The target was a MarR family DNA-binding transcriptional regulator from Pseudorhizobium flavum: MPDDVRISGPVMLVLSALGATRNGICGNEILLTTGLDSGSLDPVLTQLERDGWVESDWEDIDPSELERPKRRLYALSDLGRSKTEQLLANLFQFAG

The starting binder was a 121-residue nanobody: QVQLVESGGGLVQAGGSLRLSCAASGFTSRIVLTWWYRQAPGKEREWVAAILIPNGETWYADSVKGRFTISRDNAKNTVYLQMNSLKPEDTAVYYCNVNTLSRSRRLELYWGQGTQVTVSA

The predicted pose of the binder on its target:
């Protein structure tokens, strides 16, 4: 798909972090895994969500006993996971 | 058993150079992406540099552009970080991360134990 996500270092780091998990992870976990700062992460997540590669939703936690705010969890969509895997497989095809 | 071993850290004076290595062994999946991040005591992690293993494309954080170079030796399954013009603020534990793609197309993430770099004034 020629109009898919533009590949850059920050994009690849985010795809790597999200691709390595099956459950959603919060933005802080992405920062910790990748080492990106929030100024670099936020535009990547916004673009990936706009293009349908990433989905996000609030934690489904019981508010009655928790004394913390809900966190926004991010995950690769089915499309994003398939596209990421295809991108990586194609790189190996051309490189070797 | 899968292992990532960082090495090459040490004590160096400001303006000096070090070369870090991230040696991967025991992997059956293809390594796709390797990157370095660093963490100083009491500070948050900071991404440093990344290399896309199949084609060799590289990216750098602004704080290290022009001073650090990431490279690969695919025959040795090793990635290097050449650090020149070191400054005291480069003092940190440096970690490498590896992202792999298995034959079942599963992405996996691995990281090493880190290597200490100390830059004295």
């Amino acid at each position: 798909m020629p109009d898919d996500v533009r590949i850059s270092g920050p994009v690849m780091l985010v795809l790597s972090a999200l691709g390595a998990t099956r459950n959603g992870i919060c933005g802080n976990e992405i920062l910790l895994t990748t080492g990106l700062d929030s100024g670099s992460l936020d535009p990547v997540l916004t673009q990936l969500e706009r293009d349908g590669w990433v989905e996000s939703d609030w934690e489904d936690i019981d508010p009655s006993e928790l004394e913390r705010p809900k966190r926004r969890l991010y995950a690769l969509s089915d499309l994003g996971r398939s596209k990421t895997e295809q991108l990586l497989a194609n790189l190996f095809q051309f490189a070797g | 058993q899968v292992q990532l071993v960082e090495s090459g850290g040490g004590l160096v004076q400001a303006g000096g150079s070090l070369r870090l290595s991230c040696a991967a062994s025991g992997f059956t999946s293809r390594i796709v992406l390797t990157w370095w991040y660093r963490q100083a005591p009491g500070k948050e992690r900071e991404w440093v540099a990344a290399i896309l293993i199949p084609n060799g494309e590289t990216w750098y954080a602004d704080s290290v552009k022009g001073r650090f170079t990431i490279s690969r030796d695919n025959a040795k399954n090793t990635v290097y970080l050449q650090m020149n013009s070191l400054k005291p603020e480069d003092t940190a534990v440096y970690y490498c991360n590896v992202n792999t793609l298995s034959r079942s197309r599963r992405l996996e993430l691995y990281w090493g134990q880190g290597t200490q770099v100390t830059v004295s004034a």

The site was largely helical and hydrophobic. The nanobody's CDR loops covered one target stretch around M12, L13 and S16 and another around L88, L91 and F92, while framework residues R45 and W47 hydrogen-bonded to the target backbone at L32 and G35, respectively. Numbering is sequential along each chain and follows no antibody scheme.

All structures and binding effects described here were predicted by computation, and none was measured. Each candidate carried one replacement in the template, the best nanobody design up to that point.

## Candidate 1: L52→Y

In CDR2, L52 rested against target L91. Its replacement with tyrosine was predicted to bind more weakly than the template. Y52 lay on target L88 instead, and the binder lost the contact of R105 with target E85 while gaining one between L109 and target T33. The larger ring may have shifted the binder's seating.

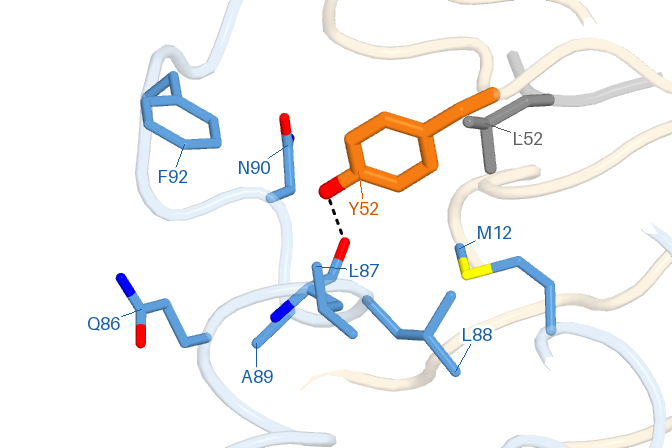
L52→Y near target L88, A89 and F92, with the old side chain in gray, the new in orange and target residues in blue. Here and below, any dashes link polar atoms that lie close in one sampled model; the text counts only contacts that most of the models share.

## Candidate 2: R106→F

R106 in CDR3 only grazed target R22. Versus the template, the R106→F variant was predicted to be the stronger binder, and it became the new template. F106 packed against target R22, and binder L109 reached target A20. The replacement probably removed repulsion between like charges and offered the target's arginine an aromatic face.

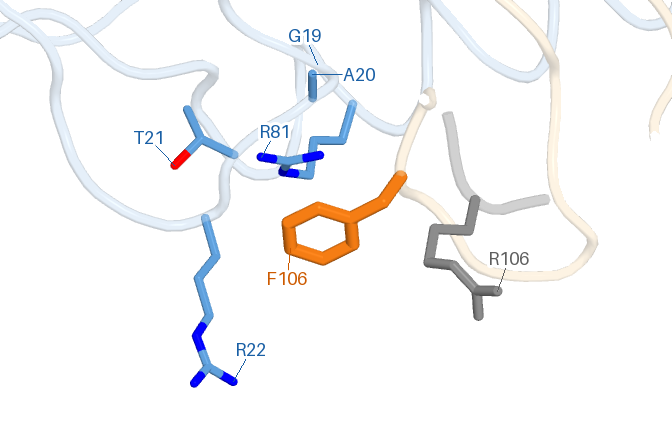
R106→F beside target A20, T21 and R22.

## Candidate 3: W59→Q

W59 in CDR2 covered target S8 and G9. In the prediction, W59→Q performed far worse than the template. The variant could not be placed reliably on the target. Glycine leaves the backbone exposed, and a broad indole ring likely covered that surface better than a flexible, polar side chain could.

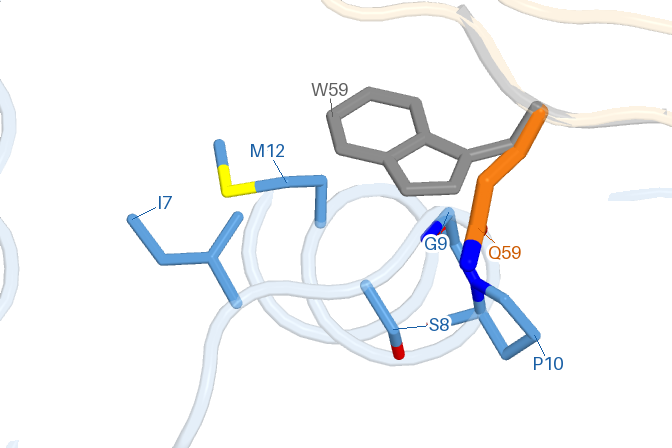
W59→Q, overlaid on the template's pose, near target I7, S8 and G9.

## Candidate 4: P54→E

P54 in CDR2 sat against target L91 and F92. Computed binding for P54→E was far weaker than for the template, and no dependable binding geometry emerged. A charge beside these nonpolar residues was probably costly, and the loop may also have needed proline's rigidity.

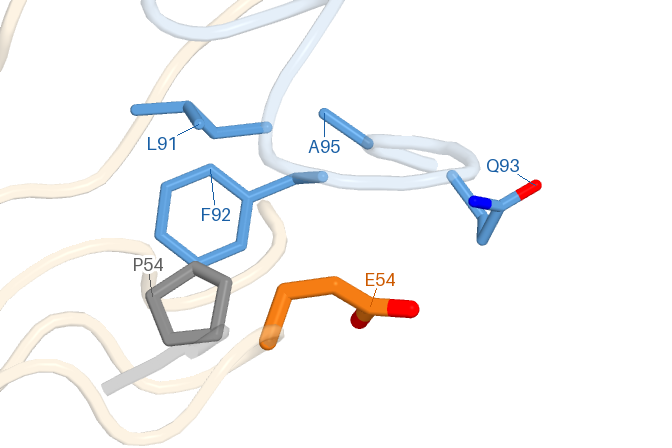
P54→E beside target L91, F92 and A95.

## Candidate 5: L33→P

L33 in CDR1 touched target M12 and L13. Versus the template, L33→P was expected to be much the weaker binder. Its position on the target was uncertain. Proline lacks both leucine's reach and a backbone amide hydrogen, so packing and local structure may each have suffered.

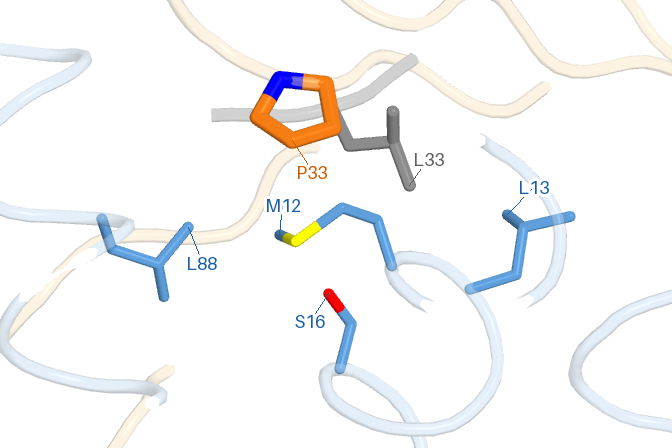
L33→P with target M12, L13 and S16.

## Candidate 6: L107→V

L107 in CDR3 lay over target G19. As modelled, L107→V performed far worse than the template. V107 held no stable contact, and binder R45, N99 and R105 lost, respectively, packing on target L32, a hydrogen bond to target S16 and packing on target E85. Valine was probably too short to support this part of the interface.

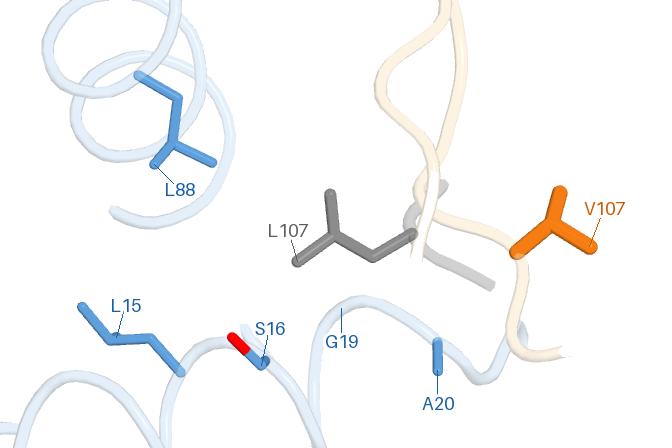
L107→V near target S16, G19 and L88.

## Candidate 7: V32→I

V32 in CDR1 contacted target L88 and F92. Predicted binding was weaker with V32→I than with the template. I32 touched the same residues, so the contacts did not explain the decline, although crowding by the added carbon was possible.

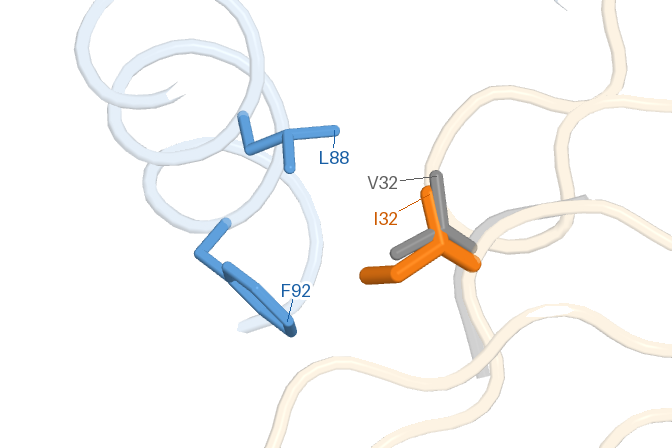
V32→I beside target L88 and F92.

## Candidate 8: V32→A

The same valine, on target L88 and F92, was next shortened to alanine. The variant was predicted to be an equally good binder, and the template was kept. A32 made no persistent contact, but binder N99 hydrogen-bonded to the backbone of target S16, and binder S104 met target A89. The position apparently tolerated losing bulk better than gaining it.

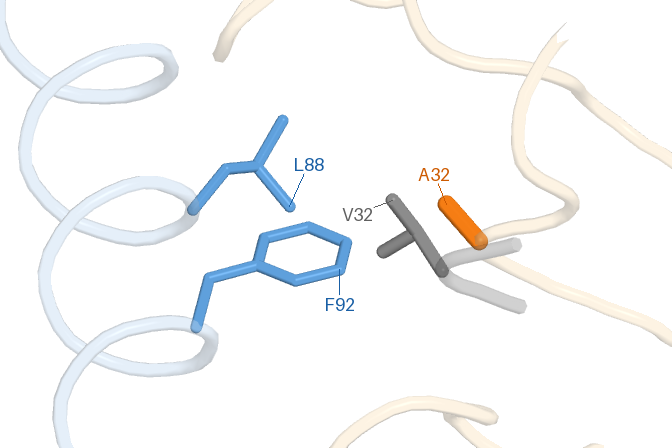
V32→A beside target L88 and F92.

## Candidate 9: N55→Y

N55 in CDR2 brushed target L91 and A95. In the computation, N55→Y performed worse than the template. Y55 packed against target L91 and F94, and binder W111 reached target T33, but binder L33 parted from target L13 and binder P54 from target F92. The new contacts seemingly came at the expense of more useful ones.

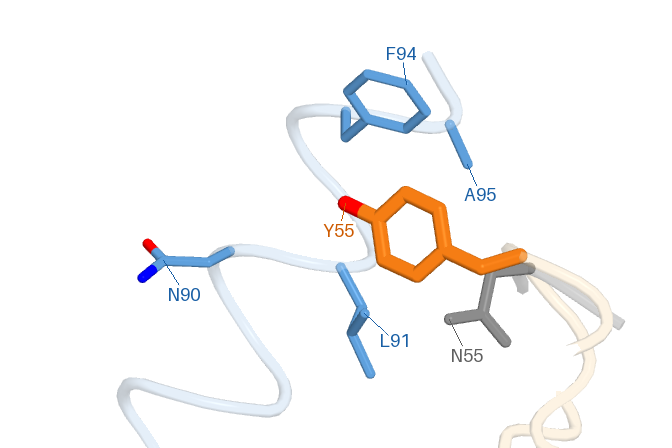
N55→Y near target L91, F94 and A95.

## Candidate 10: N99→F

N99 in CDR3 lay against target S16 and hydrogen-bonded to it. Modelled binding was stronger for N99→F than for the template, and the replacement was carried forward. F99 spanned target S16 and L88, although binder R105 lost its salt bridge to target E85. Nonpolar packing across both helical stretches probably outweighed the polar interactions given up.

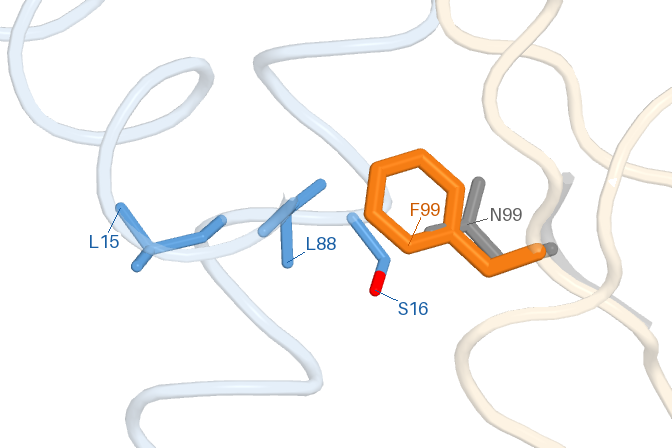
N99→F with target L15, S16 and L88.

## Candidate 11: L33→V

In this template, L33 rested on target M12. The L33→V variant was predicted to be by far the weaker binder. V33 scarcely reached that methionine, and binder R105 left target E85, though binder W47 gained target P10. Together with the proline result, this suggested that the position needed leucine's length.

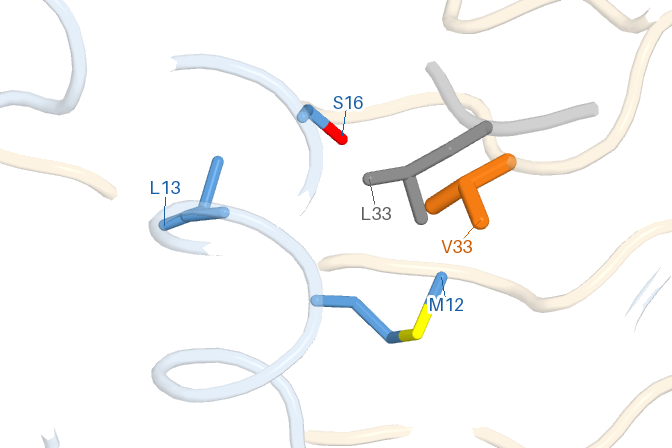
L33→V with target M12, L13 and S16.

## Candidate 12: L107→V

L107, still over target G19, was again replaced with valine, now alongside binder F99. The variant's predicted performance was far worse than the template's. V107 only skimmed target G19 and L88. Binder W35 lost its packing on target S16, as did binder F99 on target L88, while binder R30 gained target F94. Shortening this side chain again appeared to loosen other contacts.

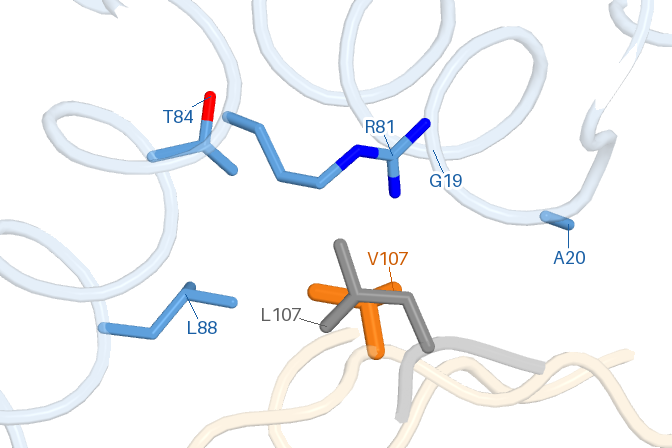
L107→V near target G19, T84 and L88.

## Candidate 13: A50→W

A50 in CDR2 made marginal contact with target L13. Computed binding for A50→W was far weaker than for the template. W50 touched target S8, G9, M12 and L13 and hydrogen-bonded to the G9 backbone. However, binder W35 lost its hydrogen bond to the backbone of target T34, and binder W59 left target I7. The bulky ring probably acted as a wedge among existing contacts.

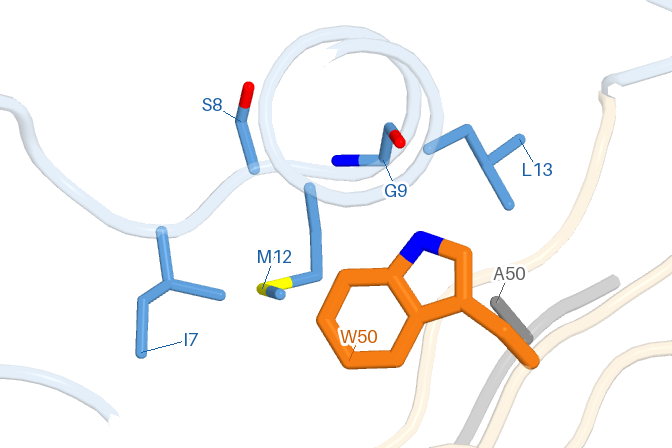
A50→W with target S8, G9, M12 and L13.

## Candidate 14: W59→T

W59 now covered target I7, S8 and G9. Versus the template, W59→T was expected to be a much weaker binder. As with glutamine, no trustworthy arrangement was found, which supported the inference that this surface needed a large, flat ring.

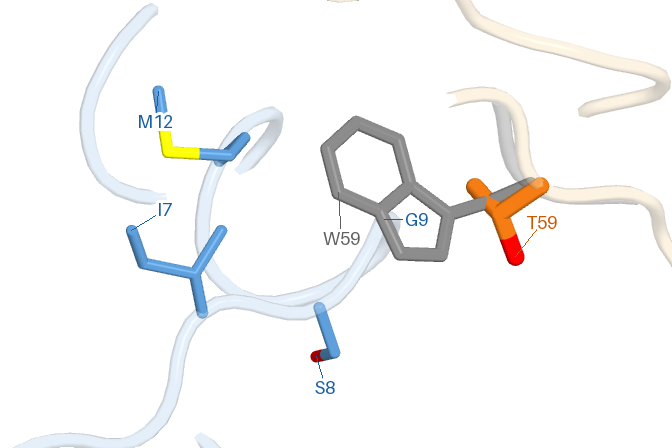
W59→T, overlaid on the template's pose, near target I7, S8 and G9.

## Candidate 15: R30→S

R30 in CDR1 leaned on target F92. As modelled, R30→S performed worse than the template. S30 retained that partner, leaving the cause unclear, but arginine's long, cationic side chain may have suited the aromatic ring better.

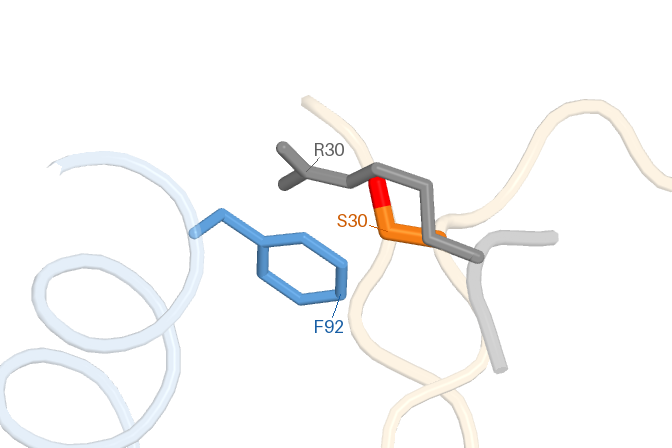
R30→S beside target F92.

## Candidate 16: L107→F

L107, on target G19, was enlarged to phenylalanine. Predicted binding was about equivalent to that of the template, which was retained. F107 touched target G19, T84, E85 and L88, while binder F99 lost target L88. The ring apparently supplied the reach that valine lacked, but competed with F99 for the same surface.

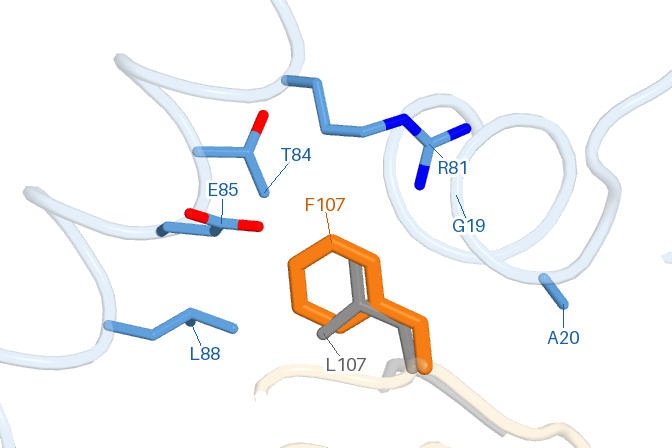
L107→F with target G19, T84, E85 and L88.

## Candidate 17: L101→M

L101 in CDR3 contacted target L88. Versus the template, L101→M was predicted to be the stronger binder, and it was adopted. M101 extended across target L88, A89 and F92, and binder N97 gained a hydrogen bond to the backbone of target T33. The longer, unbranched side chain probably followed the helix surface more closely.

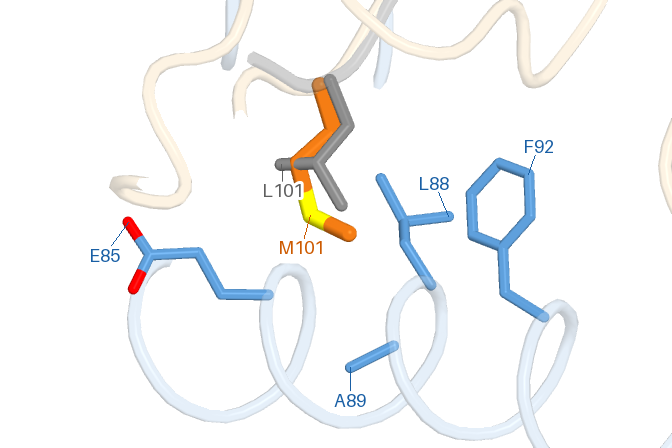
L101→M with target L88, A89 and F92.

## The final design and the target's preferences

The best design carried N99→F/L101→M/R106→F and was predicted to bind far better than the starting nanobody, with a confidently modelled interface: QVQLVESGGGLVQAGGSLRLSCAASGFTSRIVLTWWYRQAPGKEREWVAAILIPNGETWYADSVKGRFTISRDNAKNTVYLQMNSLKPEDTAVYYCNVFTMSRSRFLELYWGQGTQVTVSA

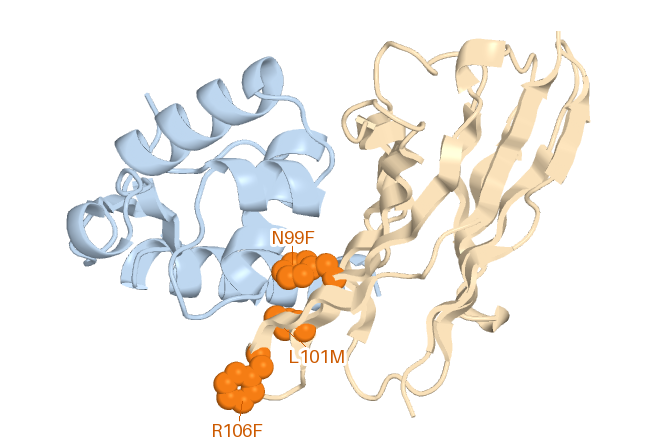
The final complex, with the target in pale blue, the binder in pale orange and the side chains that differ from the start as orange spheres.

The predictions favored broad nonpolar coverage from the binder: an aromatic ring at 99 bridging target S16 and L88, a flexible methionine at 101 along target L88, A89 and F92, and an aromatic ring in place of a positive charge at 106, beside target R22. These built on the binder's W59 over target G9, P54 against target L91 and F92, L33 on target M12, and a hydrophobic side chain of at least leucine's length at 107. Binder L52 and R30 were also preferred to their tested alternatives. Binder W35, R45 and W47 hydrogen-bonded to the target backbone but were never varied.

The predictions disfavored shortening binder positions 33 and 107, removing the ring at 59, placing glutamate at 54, and adding bulk at 32, 50, 52 or 55. Extra contacts alone did not ensure a predicted gain, particularly where existing ones were lost in exchange.